Fitting an antibody to an ABM domain protein

An arginine on a helix of the target, an ABM domain-containing protein from Pseudomonadota, lay cradled by an antibody's third heavy-chain loop, CDR-H3. Every structure and binding change here came from computer prediction, with nothing measured at the bench.

The target: MTAMNVVHMRVKPGKEDDYVRLHQEMDIRSMPGGRNFWLIRSGERSFVVVGEWDSLEAMANARPAMVANLDKLRPLLEDLGGGRGLTEPWSGEVSLHVKP

The starting antibody Fv, numbered sequentially along each chain: VH: QVQLVESGGGLIQPGGSLRLSCAVSGFPFRIADMTWVRQAPGKGLEWVSVISWNGNTYYADSVVGRFTISRDNSKNTLYLQMNSLRAEDTAVYYCASDKFNPYSPYNLDYWGQGTLVTVSS VL: DIQMTQSPSTLSASVGDRVTITCRASQSIRHKLAWYQQKPGKAPKLLIYDAKFLQSGVPSRFSGSGSGTEFTLTISSLQPDDFATYYCQQIYNYERQTFGQGTKVDIK

Modelled complex:
Amino acid sequence: MTAMNVVHMRVKPGKEDDYVRLHQEMDIRSMPGGRNFWLIRSGERSFVVVGEWDSLEAMANARPAMVANLDKLRPLLEDLGGGRGLTEPWSGEVSLHVKP
Amino acid sequence: QVQLVESGGGLIQPGGSLRLSCAVSGFPFRIADMTWVRQAPGKGLEWVSVISWNGNTYYADSVVGRFTISRDNSKNTLYLQMNSLRAEDTAVYYCASDKFNPYSPYNLDYWGQGTLVTVSS
Amino acid sequence: DIQMTQSPSTLSASVGDRVTITCRASQSIRHKLAWYQQKPGKAPKLLIYDAKFLQSGVPSRFSGSGSGTEFTLTISSLQPDDFATYYCQQIYNYERQTFGQGTKVDIK
């Protein structure tokens, strides 16, 4: 069952290009069961990561590498406030996929 | 809603055995890392053991060789088999888990209410 | 194992006081520290993760700081609900996690 994670992050002023570059350098092909990865720029300093995985298990297997990647991003990230910290994440199995 | 419910505690003599269970609901157990933490009466928290989602196990020195952590994903249940029990194993035993997301730090976000194990002659 | 040492072991404070609790690691744990609150007869509750970020639902009077080997938990204006025991935990060595000994905050 296809699984996805969605993560909102806010980048410190002037660090937007570095943030995108770090994500370009991440080798998602080295994460077994990873399908697609999107980085959405949803505002000047606001980004949403979307990852698509073969399964929840594939996503769970990638977690140590994803946490290591978050550690590299921390110097570029701003606290989202309201108790959210540096990342506001969602994840789960896809319940509905409507294809054209 | 996430729930963790421990059971199997009780009174046992030194040298005896008990098996603790932790029933889990409200999230996909099969991908969760699961942890046991204990607290002796009037004492602090002591990390006991963790089992990863894919079955790797790690133990505190105080319990290694005597305790075995295991999981049954078909029943959404975590276990702690405790053998060769000693008086110093007397404690409330909590199961705990982190919130699953690959871009989230490891923390013990969810806790059960604990089950008491008393080892007394 | 990475030893976590909290100070003080106990403290007495009044409602409205500023309370500071420290936690020291025997080696660098970078930011991999959590703080927990526990009331008698209850399970611990996560307050702060990654040294400084409040868990959802935790009042803003709680704050955390530090990195490396020295960390602090601060309650800016102590409330009746805050009389409890506080624990730090390192998760830098995930395979050998450890807690501090705890700090009990009593009413003066």
């Amino acid at each position: 069952m296809t699984a996805m994670n969605v993560v909102h992050m806010r980048v410190k002023p002037g660090k937007e290009d570095d943030y995108v570059r770090l994500h370009q350098e991440m080798d998602i092909r080295s994460m077994p069961g990873g399908r697609n990865f999107w980085l959405i720029r949803s505002g000047e300093r606001s980004f949403v990561v979307v990852g698509e995985w073969d399964s929840l298990e594939a996503m769970a297997n990638a977690r140590p590498a994803m946490v290591a990647n978050l550690d590299k991003l921390r110097p570029l990230l701003e606290d989202l406030g309201g108790g959210r910290g540096l990342t506001e994440p969602w994840s789960g199995e896809v319940s509905l996929h409507v294809k054209p | 809603q996430v729930q963790l419910v421990e059971s199997g505690g009780g009174l046992i003599q030194p040298g005896g055995s008990l098996r603790l269970s932790c029933a889990v609901s409200g999230f996909p157990f099969r991908i969760a890392d699961m942890t046991w933490v204990r607290q002796a009466p009037g004492k602090g928290l002591e990390w006991v053991s963790v089992i990863s989602w894919n079955g790797n196990t790690y133990y505190a020195d105080s319990v290694v060789g005597r305790f075995t952590i295991s999981r049954d994903n078909s029943k959404n249940t975590l276990y702690l088999q405790m053998n060769s029990l000693r008086a110093e194993d007397t404690a409330v035993y909590y199961c705990a888990s982190d919130k699953f997301n690959p871009y989230s730090p490891y923390n013990l976000d969810y806790w059960g209410q604990g089950t008491l194990v008393t080892v007394s002659s | 194992d990475i030893q976590m040492t909290q100070s003080p072991s106990t403290l007495s404070a009044s409602v409205g006081d500023r309370v500071t609790i420290t936690c020291r690691a025997s080696q660098s744990i970078r930011h991999k520290l959590a703080w927990y609150q526990q009331k008698p007869g209850k399970a611990p509750k996560l307050l702060i993760y990654d040294a400084k970020f409040l868990q959802s639902g935790v009042p803003s009077r709680f704050s955390g700081s530090g990195s490396g080997t020295e960390f602090t938990l601060t309650i800016s204006s102590l409330q009746p609900d805050d009389f409890a025991t506080y624990y730090c935990q390192q998760i830098y060595n995930y395979e050998r996690q450890t807690f501090g000994q705890g700090t009990k905050v009593d009413i003066k």

That arginine was the target's Arg63. Each step made one or two swaps in the parent, meaning the best design so far.

The first step put asparagine in place of heavy-chain Tyr106, a CDR-H3 residue resting against the target's Arg63. It was computed to be strongly unfavorable. No reliable pose emerged, suggesting that a small amide could not stand in for the broad ring.

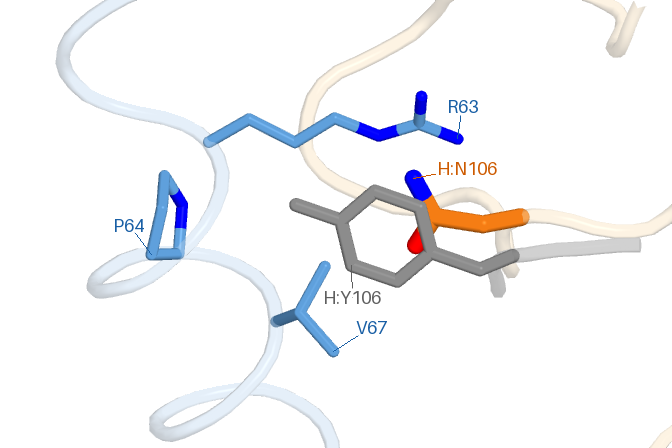
Asparagine (orange) in place of heavy-chain Tyr106 (gray), with target Arg63, Pro64 and Val67 in blue. Throughout, dashed lines are the polar contacts of just the one model drawn; some don't hold up in repeat predictions, and the text doesn't count them.

Next came asparagine in place of heavy-chain Asp98, which formed a salt bridge with target Arg63, and alanine in place of heavy-chain Lys99, which grazed it. The pair was computed to be unfavorable. Both newcomers hydrogen-bonded to Arg63, alanine through its backbone, but heavy-chain Tyr103 lost target Met9, His23 and Val49. Giving up the charge pair may have contributed.

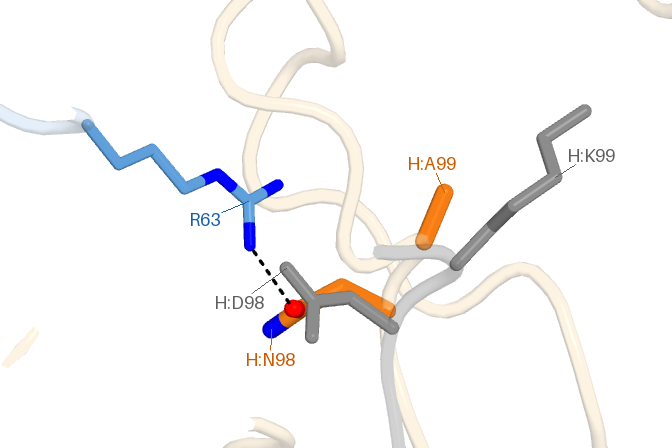
Asparagine and alanine in place of heavy-chain Asp98 and Lys99, with target Arg63.

Glutamine in place of heavy-chain Pro105, whose backbone hydrogen-bonded to target Arg63, was computed to be neutral. That bond survived, as a backbone bond can when the side chain changes, and gains and losses elsewhere may have balanced.

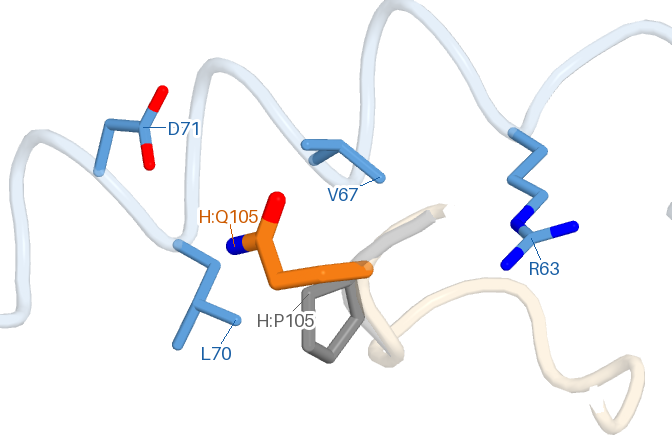
Glutamine in place of heavy-chain Pro105, with target Arg63, Val67, Leu70 and Asp71.

With alanine in place of the same heavy-chain Pro105, the computed result was unfavorable. The backbone bond to target Arg63 again remained, so the contacts did not explain the difference.

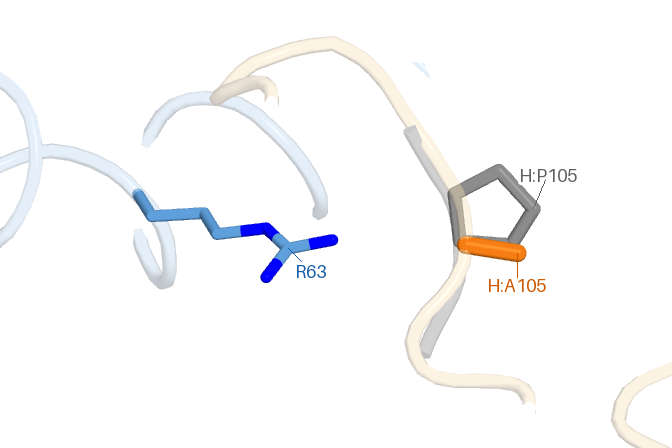
Alanine in place of heavy-chain Pro105, with target Arg63.

In CDR-L2, glycines went in place of light-chain Asp50, salt-bridged to target Arg74, and light-chain Phe53, which lay against target Leu86. This was computed to be unfavorable. The bridge and the packing both vanished, and either loss, or a floppier loop, could have been responsible.

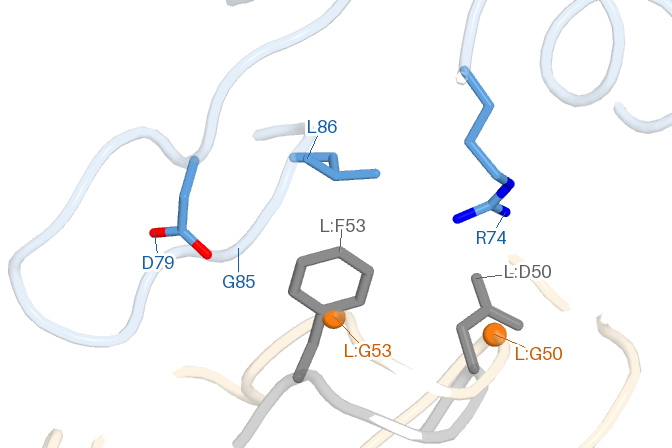
Glycines in place of light-chain Asp50 and Phe53, with target Arg74 and Leu86.

Glutamine in place of heavy-chain Ser104, another backbone partner of target Arg63, came with methionine in place of light-chain Lys32, salt-bridged to target Asp71. Together they were computed to be neutral. Glutamine kept the backbone bond and reached target Pro89, perhaps offsetting the lost salt bridge and lost hydrogen bonds elsewhere.

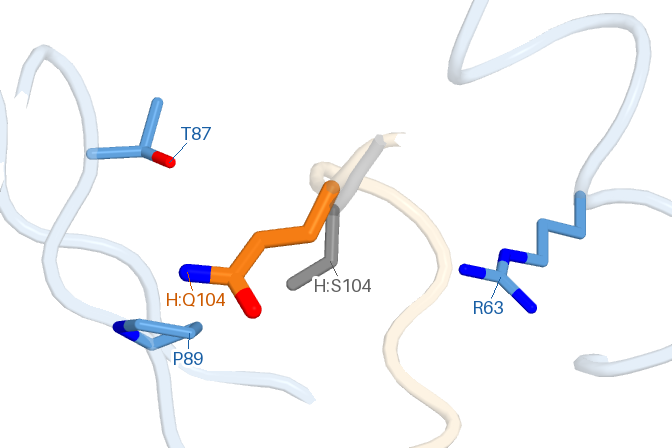
Glutamine in place of heavy-chain Ser104, with target Arg63, Thr87 and Pro89.

Isoleucine went in place of heavy-chain Asn101, which touched target Pro89 and hydrogen-bonded to target Arg63 and the backbone of Trp90. The computed effect was neutral. Only the Trp90 bond among these disappeared, suggesting it was dispensable, though neighboring heavy-chain Pro102 also shed some packing.

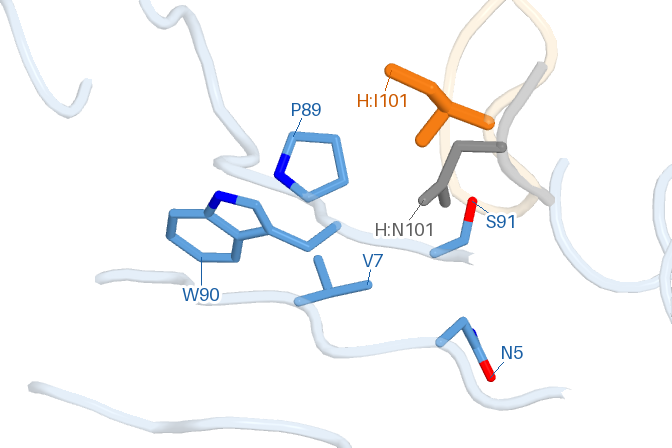
Isoleucine in place of heavy-chain Asn101, with target Pro89, Trp90 and Ser91.

Aspartate in place of heavy-chain Tyr106 exchanged the ring against target Arg63 for an acid. The swap was computed to be unfavorable, and the pose was uncertain. An opposite charge apparently could not replace the ring's packing.

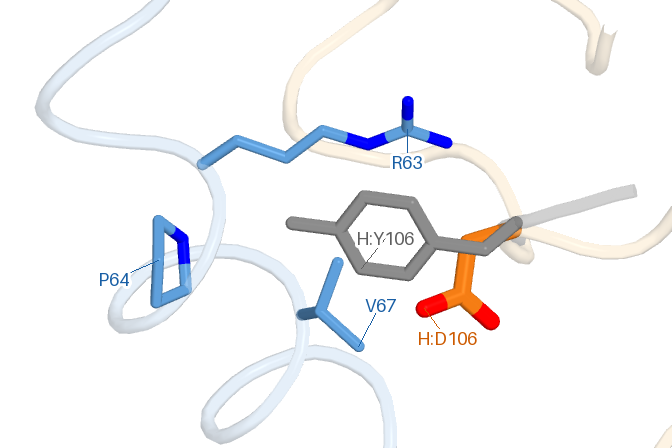
Aspartate in place of heavy-chain Tyr106, with target Arg63, Pro64 and Val67.

Methionine in place of heavy-chain Phe100, which covered target Met59 and Ala60, accompanied glutamate in place of heavy-chain Pro105, the backbone partner of target Arg63. The combination was computed to be unfavorable. Methionine met Ala60 and Arg63 but left Met59, while glutamate sat near the target's Asp71. Repulsion between the acids, or the missing ring, may have outweighed new hydrogen bonds elsewhere.

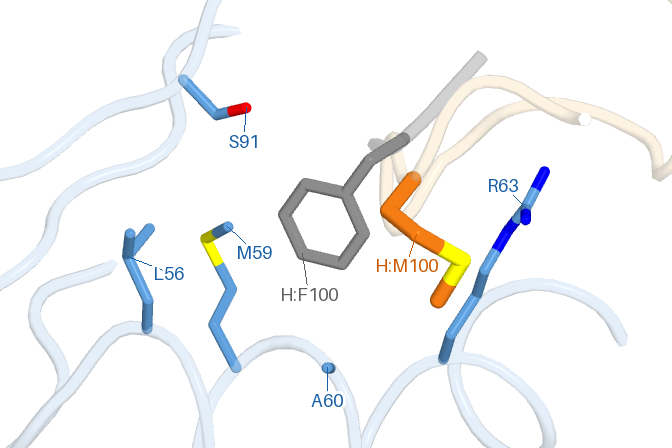
Methionine in place of heavy-chain Phe100, with target Met59, Ala60 and Arg63.

Arginine in place of heavy-chain Tyr106, the ring beside target Arg63, was computed to be strongly unfavorable. The complex could not be placed with confidence. Plausibly, repulsion between two arginines compounded the loss of the ring.

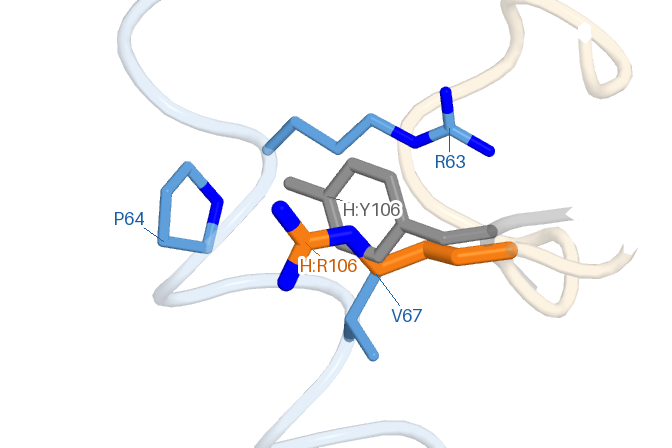
Arginine in place of heavy-chain Tyr106, with target Arg63, Pro64 and Val67.

Another step put tryptophan in place of heavy-chain Ser104 and asparagine in place of light-chain Lys32, partners of target Arg63 and Asp71 respectively. It was computed to be unfavorable. Tryptophan kept the backbone bond and reached target Pro89, and the salt bridge went. The earlier neutral pair here had done much the same, leaving the difference unexplained.

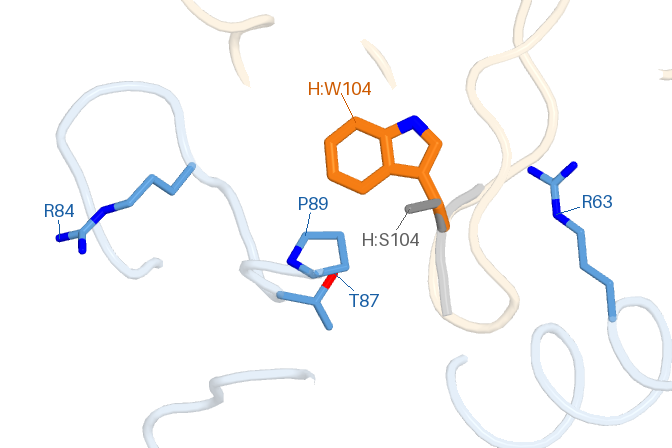
Tryptophan in place of heavy-chain Ser104, with target Arg63, Arg84 and Pro89.

Arginine in place of heavy-chain Lys99, which only brushed target Arg63, was paired with leucine in place of light-chain Asp50, the acid facing target Arg74. The computed outcome was unfavorable, with no dependable pose. Both steps that removed this acid had now fared poorly, hinting that its salt bridge mattered, although neither isolated it.

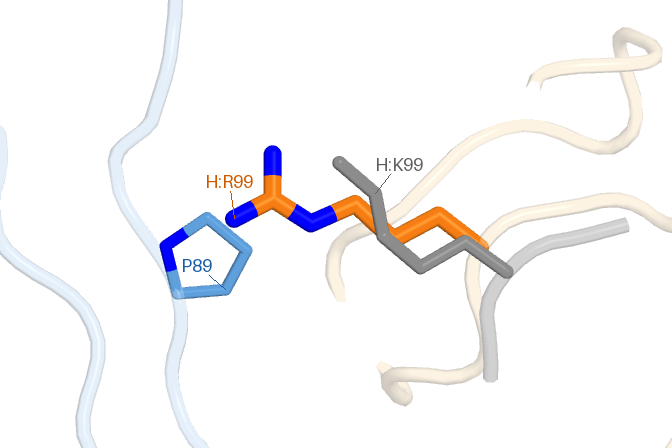
Arginine in place of heavy-chain Lys99, with target Pro89.

Glutamate went in place of heavy-chain Pro102, nestled among target Asn5, Met59, Arg63 and Met66, and arginine in place of light-chain Gln55, which skimmed target Gly83. The step was computed to be neutral. Glutamate still touched Asn5 and Met59 and added a hydrogen bond to Asn5, possibly compensating for contacts lost nearby. The new arginine stayed peripheral.

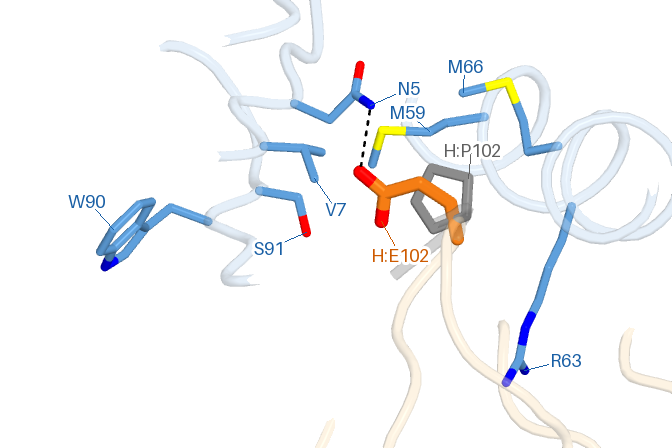
Glutamate in place of heavy-chain Pro102, with target Asn5, Met59, Arg63 and Met66.

Histidine in place of heavy-chain Tyr106, against target Arg63, and lysine in place of light-chain Gln55, near target Gly83, were together computed to be unfavorable. The pose was unresolved. Earlier steps pointed to the missing tyrosine as the likelier cause, though the lysine could not be ruled out.

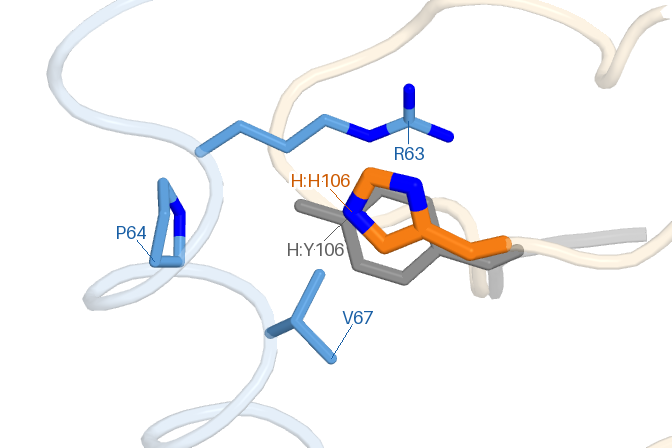
Histidine in place of heavy-chain Tyr106, with target Arg63, Pro64 and Val67.

Isoleucine went in place of light-chain Lys52, a CDR-L2 residue with no lasting hold on the target. This was computed to be favorable, and the design became the parent. Isoleucine only grazed target Arg74, too little to explain the gain. Removing a positive charge near that arginine may have helped.

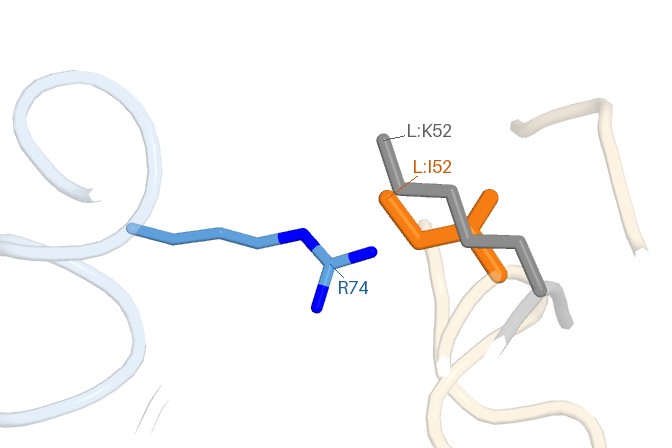
Isoleucine in place of light-chain Lys52, with target Arg74.

On that parent came isoleucine in place of heavy-chain Pro102, which sat against target Asn5, Met59, Arg63 and Met66. The swap was computed to be favorable and was carried forward. Isoleucine left Arg63, kept the others and reached target Trp53. A branched hydrophobic side chain probably filled this largely nonpolar spot better, even though heavy-chain Asn101 lost its bond to target Trp90, and heavy-chain Tyr103 lost target His23 and Val49.

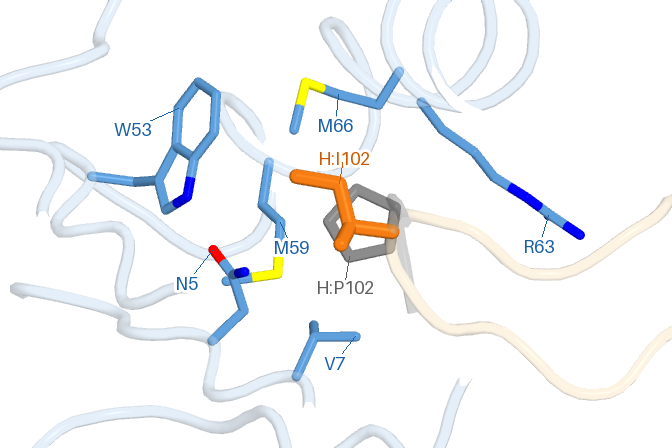
Isoleucine in place of heavy-chain Pro102, with target Asn5, Trp53, Met59 and Met66.

Leucine in place of heavy-chain Phe100, by now against target Met59, Ala60 and Arg63, came with isoleucine in place of heavy-chain Tyr106, also against Arg63. The pair was computed to be strongly unfavorable. Both newcomers made only glancing contact, although heavy-chain Tyr103 regained its lost partners. Hydrophobicity alone seemed insufficient, perhaps because flat rings suit the face of an arginine.

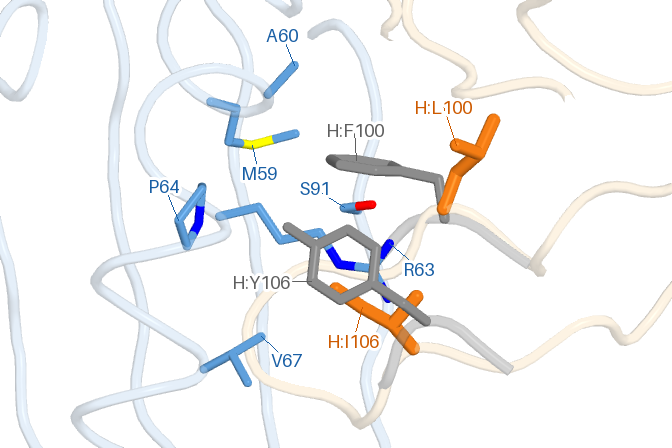
Leucine and isoleucine in place of heavy-chain Phe100 and Tyr106, with target Met59, Ala60 and Arg63.

Isoleucine then went in place of heavy-chain Pro28 in CDR-H1, and leucine in place of light-chain Tyr94 in CDR-L3. Neither old residue touched the target consistently in this parent. The computed result was favorable, and both swaps were kept. Isoleucine settled against target Leu56, while the new leucine made no stable contact. The added hydrophobic packing was a plausible cause, but neither swap was tried alone.

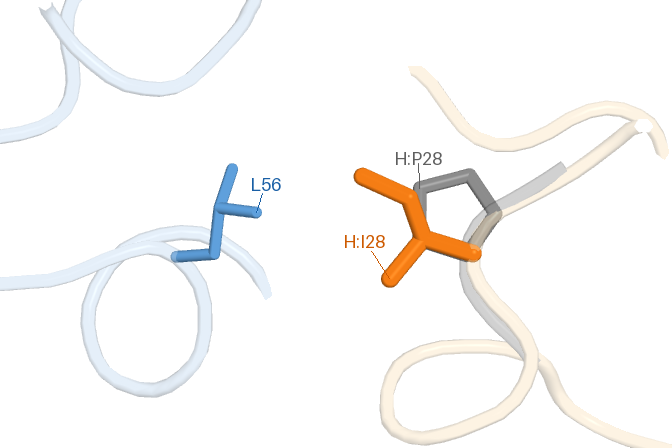
Isoleucine in place of heavy-chain Pro28, with target Leu56.

That design was the best overall, computed to be far more favorable than the start. It carried heavy-chain Ile28 and Ile102 with light-chain Ile52 and Leu94.

Its sequence: VH: QVQLVESGGGLIQPGGSLRLSCAVSGFIFRIADMTWVRQAPGKGLEWVSVISWNGNTYYADSVVGRFTISRDNSKNTLYLQMNSLRAEDTAVYYCASDKFNIYSPYNLDYWGQGTLVTVSS VL: DIQMTQSPSTLSASVGDRVTITCRASQSIRHKLAWYQQKPGKAPKLLIYDAIFLQSGVPSRFSGSGSGTEFTLTISSLQPDDFATYYCQQIYNLERQTFGQGTKVDIK

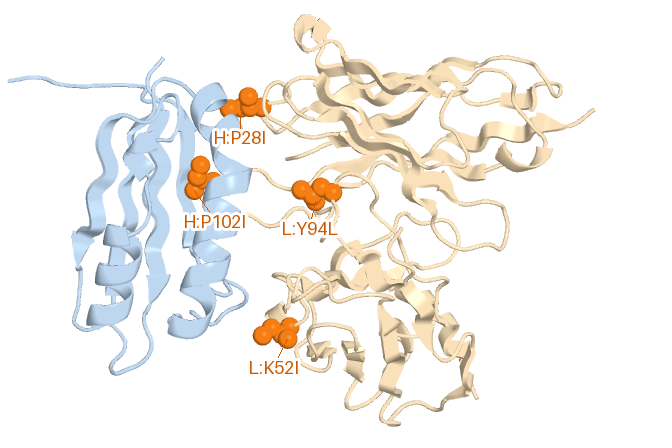
The final complex, with the target pale blue, the antibody pale orange and the changed side chains as orange spheres.

The predictions favored keeping the target's Arg63 surrounded by the acid of heavy-chain Asp98, the backbone of heavy-chain positions 104 and 105, and the rings of heavy-chain Phe100 and Tyr106. The evidence was firmest for Tyr106, since every design that replaced it fared worse. They also favored hydrophobic side chains on the target's nonpolar surfaces: heavy-chain Ile102 against Met59 and Met66 and, less certainly, heavy-chain Ile28 against Leu56. Heavy-chain Tyr103, never swapped, covered target Val7, Met9, Met66 and Leu70, while its hydrogen bond to target His23 appeared expendable.

Around the target's Arg74 and Leu86, the predictions favored light-chain isoleucine over lysine at position 52 and, on the evidence of paired swaps, an acid at 50 and an aromatic ring at 53. They argued against stripping rings or acids from around the two target arginines, against alanine at heavy-chain position 105, and probably against placing like charges beside target Arg63, Asp71 or Arg74.